The starting design was a 91-residue minibinder directed against a bacterial cytotoxin, of which the target sequence may represent a single domain. It sat with the face of its β-sheet against the target's helices and its fifth strand alongside the target's N-terminal strand. All structures and effects on binding described here came from structure prediction, and none was measured in a laboratory.

Target sequence: MKIKAYRSFKKKYRKLPAAIQDKVDRQIEQLSKNFKHPSLHTKKIKGIDGIWEVRVDDFYRLTFEIVEDTVFLRVVGNHDDVLKNP

Starting binder sequence: GFVNIFVRFIVDDKSYFGDFKVNDKEVILTDIQADNDDPEEVRQILLALAEKHRAELIAVAAAYLPGTKVYARVTPEGASVIYFDVDQDEQ

On the binder's sheet, Phe6 lay against target Lys10 and Arg14, Arg8 formed salt bridges with target Asp22 and Asp25, and Phe17 and Tyr71 met target Tyr13. Binder Tyr83 rested in a hydrophobic patch made by target Ile3, Ala5, Phe9, Ile28 and Leu73. The residues after it made backbone hydrogen bonds along the target, while their acidic side chains paired with target Lys4, Arg7, Lys10 and Arg74. Each variant was built on and compared with the best design so far, called the template.

With tyrosine in place of Phe6, glutamate in place of Arg8 and histidine in place of Tyr83, predicted binding was greatly reduced. The model could not place this variant reliably. Glutamate would have faced the target's acidic Asp22 and Asp25, and histidine would have made a hydrophobic contact more polar, but neither explanation was tested alone.

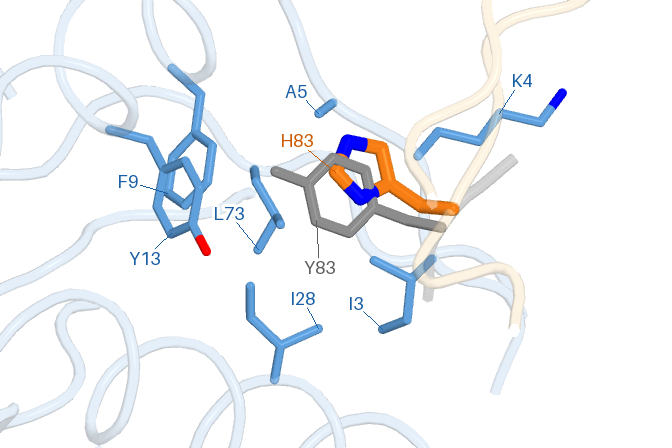
Histidine in place of Tyr83, overlaid on the template's pose near target Ile3, Ala5, Phe9, Ile28 and Leu73, with the old side chain gray, the new one orange and target residues blue. In every panel, a dashed line is a polar contact in that particular model; the discussion ignores those that don't recur across predictions.

Tryptophan in place of Phe6 had a large positive predicted effect. The indole on the first strand kept the contacts with target Lys10 and Arg14 and also reached Tyr13, suggesting that a broader ring covered this helical surface better. Elsewhere, binder Asp35 gained a salt bridge to target Arg14 and binder Tyr71 a hydrogen bond to target Asp25, although binder Tyr83 lost some packing. This variant became the template.

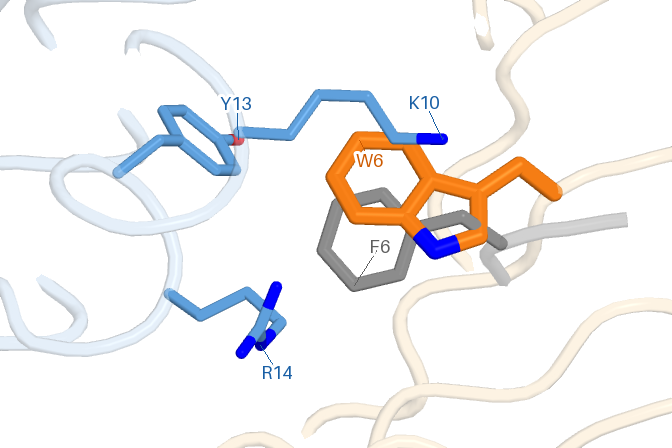
Tryptophan in place of Phe6, beside target Lys10, Tyr13 and Arg14.

Serine in place of Asp35, together with valine in place of Asp87, sharply reduced predicted binding. Both mutations removed a negative charge from a binder loop. Serine gave up the salt bridge to target Arg14, a plausible cost, while position 87 only grazed the target before and after.

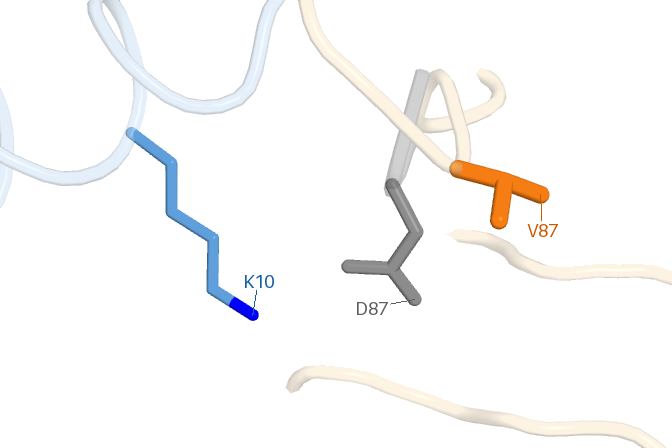
Valine in place of Asp87, with target Lys10.

The next variant carried tyrosine in place of Trp6, tyrosine in place of Asp87 and tryptophan in place of Asp89, and the predicted effect was strongly negative. Binder Tyr6 retained target Lys10 but lost Tyr13 and Arg14. In the binder's tail, Tyr87 met target Lys4, and Trp89 exchanged a salt bridge with target Arg7 for packing against target Tyr6 and Phe72. The new aromatic contacts apparently did not make up for the losses.

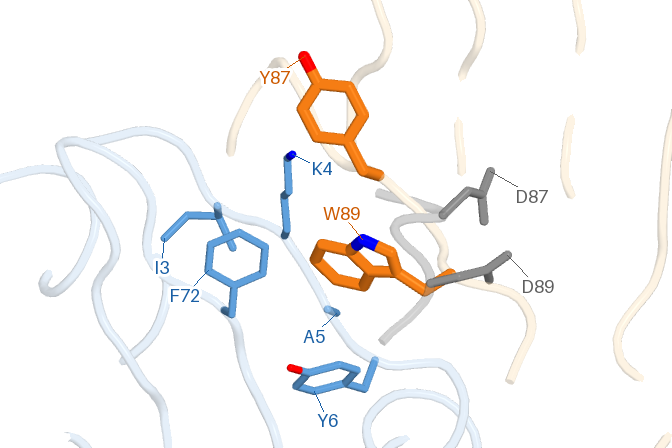
Tyrosine in place of Asp87 and tryptophan in place of Asp89, near target Lys4, Tyr6 and Phe72, with the template overlaid on the new pose.

Valine in place of Tyr71, valine in place of Asp85 and tryptophan in place of Asp87 left predicted binding much reduced. Binder Val71 lost the tyrosine's hold on target Tyr13 and Asp25. Position 85 lost its backbone hydrogen bond to target Ile3 and its packing against Lys4, and Trp87 only brushed target Ala5. The whole binder also shifted, which further obscured each mutation's share.

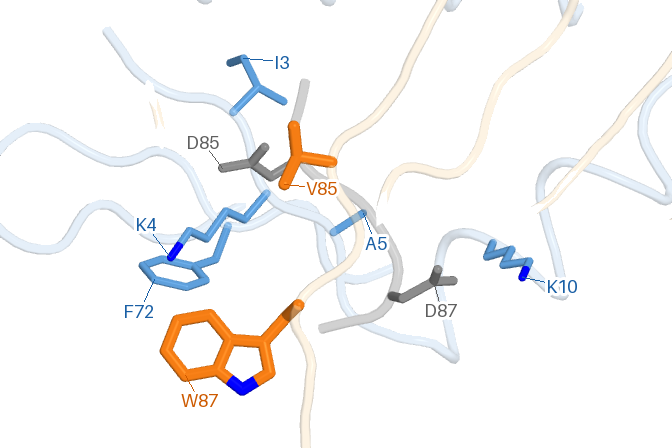
Valine in place of Asp85 and tryptophan in place of Asp87, near target Ile3, Lys4 and Ala5.

For tyrosine in place of Trp6 combined with valine in place of Asp13, the predicted effect was large and negative. No dependable arrangement of the complex emerged. Binder Asp13, in a loop, had made only marginal contact with target Ala18, so loss of the indole seemed the likelier cause, though it was not isolated.

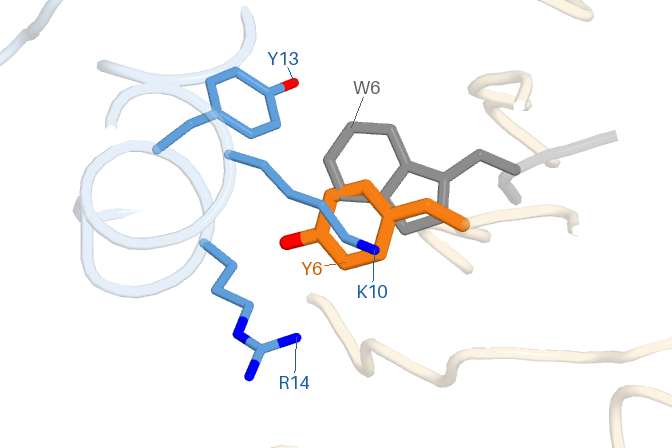
Tyrosine in place of Trp6, with target Lys10, Tyr13 and Arg14.

Leucine in place of Arg8, asparagine in place of Asp89 and arginine in place of Glu90 greatly reduced predicted binding. The binder's position was again uncertain. In the template, Arg8 had paired with target Asp22 and Asp25, Asp89 with target Arg7, and Glu90 had hydrogen-bonded to target Ser8. The mutations removed these complementary charges and added a positive one near a basic part of the target, which probably contributed.

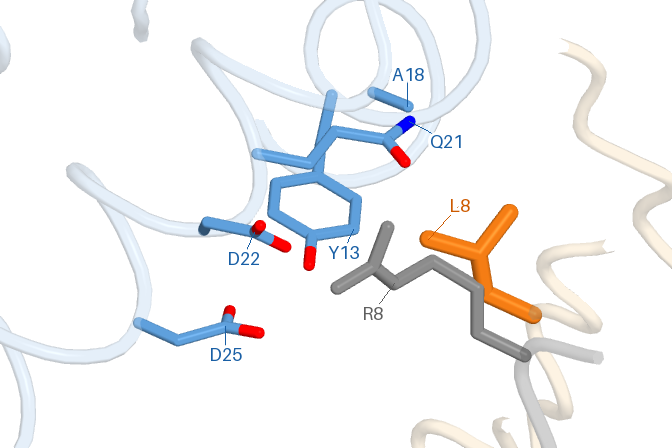
Leucine in place of Arg8, with target Tyr13, Gln21, Asp22 and Asp25.

On its own, aspartate in place of Tyr71 had a strongly negative predicted effect. From the fourth strand, tyrosine had both packed against and hydrogen-bonded to target Tyr13 and Asp25. Aspartate instead formed a salt bridge with target Lys10, which appeared to be a poor substitute for the ring and its hydroxyl.

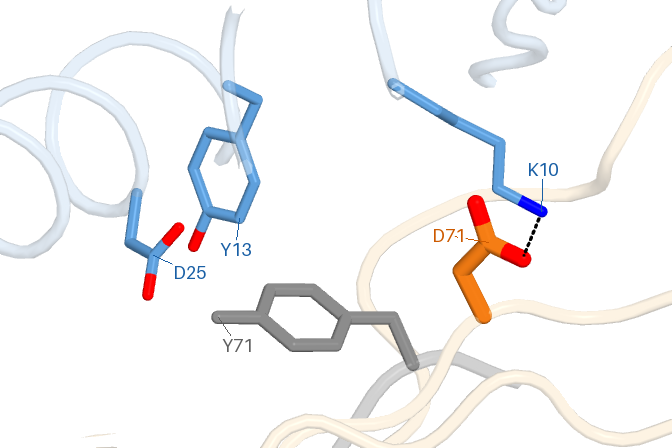
Aspartate in place of Tyr71, with target Lys10, Tyr13 and Asp25.

When the binder carried leucine in place of Arg8, valine in place of Ile10 and serine in place of Ile82, predicted binding was severely reduced. The prediction did not settle on a trustworthy complex. Leucine could not have supplied the arginine's salt bridges or its hydrogen bonds to target Tyr13 and Gln21. However, binder Ile82 had lain against target Asp25, and binder Ile10 had lightly touched target Asp22, so their replacement may also have mattered.

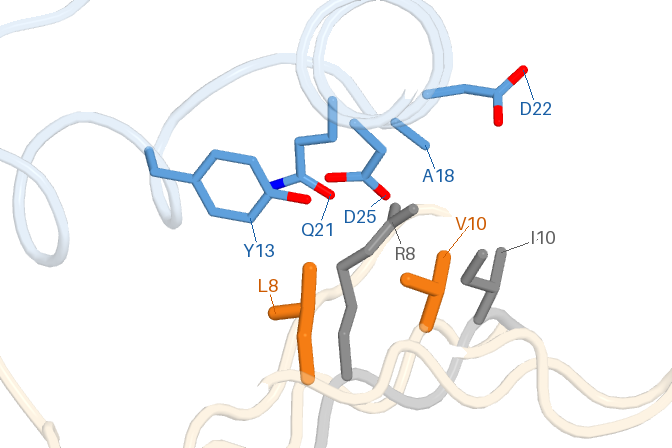
Leucine in place of Arg8 and valine in place of Ile10, with target Tyr13, Ala18, Gln21, Asp22 and Asp25.

Aspartate in place of Gln33 and proline in place of Glu90 together reduced predicted binding. Binder Asp33 added a salt bridge to this loop's contact with target Arg14, whereas Pro90 stayed against target Tyr6 but lost the hydrogen bond to Ser8. That loss, or proline's constraint on the tail, may have outweighed the new charge pair.

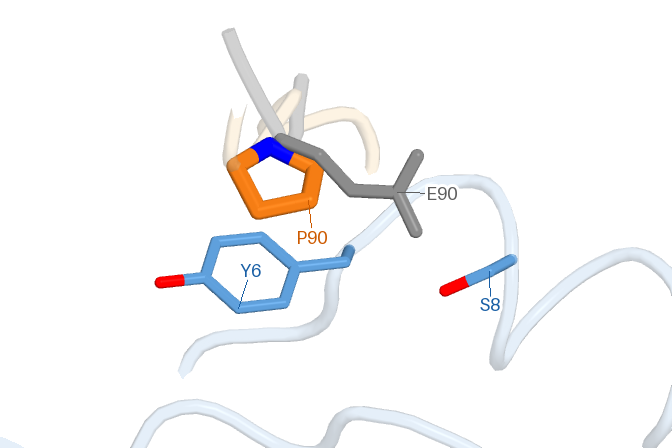
Proline in place of Glu90, beside target Tyr6 and Ser8.

With leucine in place of Tyr71 as the only mutation, predicted binding was greatly reduced. Leucine still touched target Tyr13, but it made no hydrogen bonds and no longer reached Asp25. Together with the aspartate result, this suggested that the site needed tyrosine's combination of reach, aromatic surface and a polar tip.

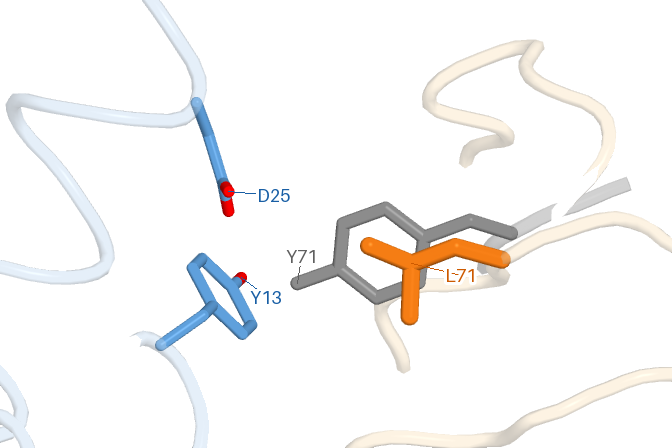
Leucine in place of Tyr71, with target Tyr13 and Asp25.

Glutamate in place of Asp24, glutamate in place of Gln88 and leucine in place of Glu90 left predicted binding essentially unchanged. Binder position 24 made no lasting contact in either form. Glu88 settled against target Tyr6 and made a backbone hydrogen bond with Arg7, while Leu90 traded the hydrogen bond to target Ser8 for packing that spanned Tyr6, Ser8 and Arg74. Gains and losses may have balanced, and the template was retained.

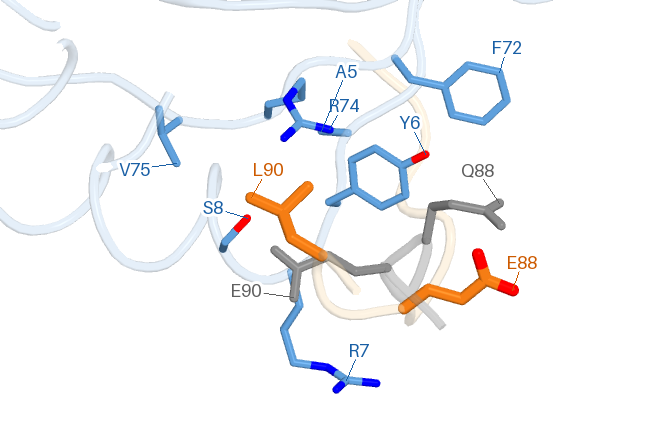
Leucine in place of Glu90 and glutamate in place of Gln88, near target Tyr6, Arg7, Ser8 and Arg74.

Pairing aspartate in place of Gln33 with lysine in place of Gln88 had a negative predicted effect. Binder Asp33 again formed a salt bridge with target Arg14, and Lys88 only skimmed target Arg7. Lysine may have been unwelcome beside that positive charge, although a cost from Asp33 itself could not be excluded.

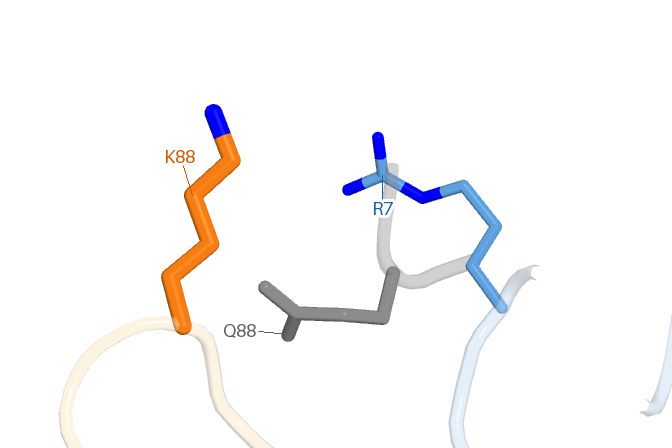
Lysine in place of Gln88, near target Arg7, with the template overlaid on the new pose.

A variant with tryptophan in place of Phe17, valine in place of Tyr83 and methionine in place of Gln88 showed reduced predicted binding. On the second strand, Trp17 kept target Tyr13 but lost Arg14 and Gln21. Binder Val83 and Met88 both gained packing along the target's N-terminal segment, and Met88 added backbone hydrogen bonds to target Ala5 and Arg7. The loss at position 17 may have dominated, but the contacts did not settle this.

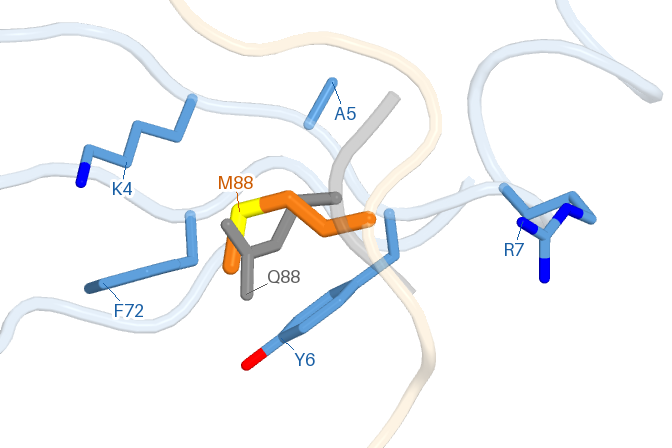
Methionine in place of Gln88, with target Lys4, Ala5, Tyr6, Arg7 and Phe72.

Glutamate in place of Phe84 and glutamine in place of Asp85 greatly improved predicted binding. Previously, binder Phe84 had packed against target Ile3, Ala5 and Ile28, and Asp85 had made the backbone hydrogen bond to target Ile3. Now Glu84 paired its backbone with target Ile3 and Ala5 and lay against Lys4. Binder Gln85 hydrogen-bonded to the backbone of target Ala5 and Tyr6 and touched Lys10, while binder Tyr83 regained target Ile3 and Ala5. The fifth strand thus seemed better aligned with the target's strand, although neither mutation could be credited alone. Both were carried forward into the new template.

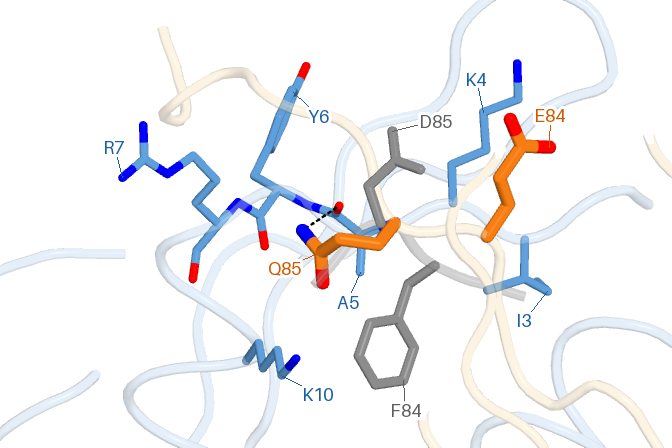
Glutamate in place of Phe84 and glutamine in place of Asp85, along target Ile3 to Arg7 and Lys10, with the preceding template overlaid on the new pose.

With proline in place of Ile10, glutamate in place of Gln33 and leucine in place of Glu90, the predicted effect was positive. Binder position 10 remained in only faint contact with target Asp22. Glu33 replaced a hydrogen bond to target Arg14 with a salt bridge, and Leu90 lay against target Tyr6, Ser8 and Arg74, giving up the hydrogen bond to Ser8. Binder Arg73 also exchanged a salt bridge with target Asp22 for one with Glu29. Similar contacts at positions 33 and 90 had appeared earlier without a net benefit, so the source of the gain remained uncertain. All three mutations were kept.

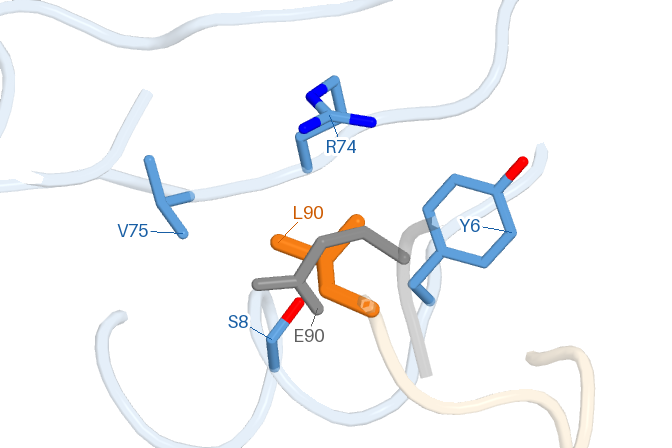
Leucine in place of Glu90, with target Tyr6, Ser8, Arg74 and Val75.

That variant was the best overall, with a confidently modelled interface and predicted binding far improved over the start. It differed from the starting design in carrying Trp6, Pro10, Glu33, Glu84, Gln85 and Leu90.

Final binder sequence: GFVNIWVRFPVDDKSYFGDFKVNDKEVILTDIEADNDDPEEVRQILLALAEKHRAELIAVAAAYLPGTKVYARVTPEGASVIYEQVDQDLQ

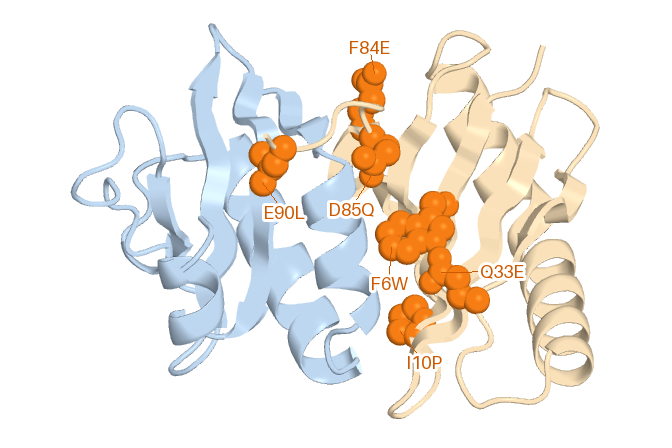
The whole final complex, with the target pale blue, the binder pale orange and the side chains that differ from the start as orange spheres.

Against the target's helices, the predictions favored tryptophan at binder position 6, spanning target Lys10, Tyr13 and Arg14, and tyrosine at position 71, hydrogen-bonding to target Tyr13 and Asp25. Single mutations supported both preferences. Combined mutations pointed less directly to arginine at position 8, facing target Asp22 and Asp25, and to phenylalanine at position 17. Along the target's N-terminal strand, the predictions favored binder Tyr83 in the hydrophobic patch, followed by polar Glu84 and Gln85 engaging the target backbone. Acidic loop residues suited target Arg7 and Arg14, and leucine was accommodated at binder position 90. The predictions disfavored a smaller ring at position 6, aliphatic or acidic residues at position 71, and variants that removed Arg8 or put positive charges or bulky aromatics in the tail.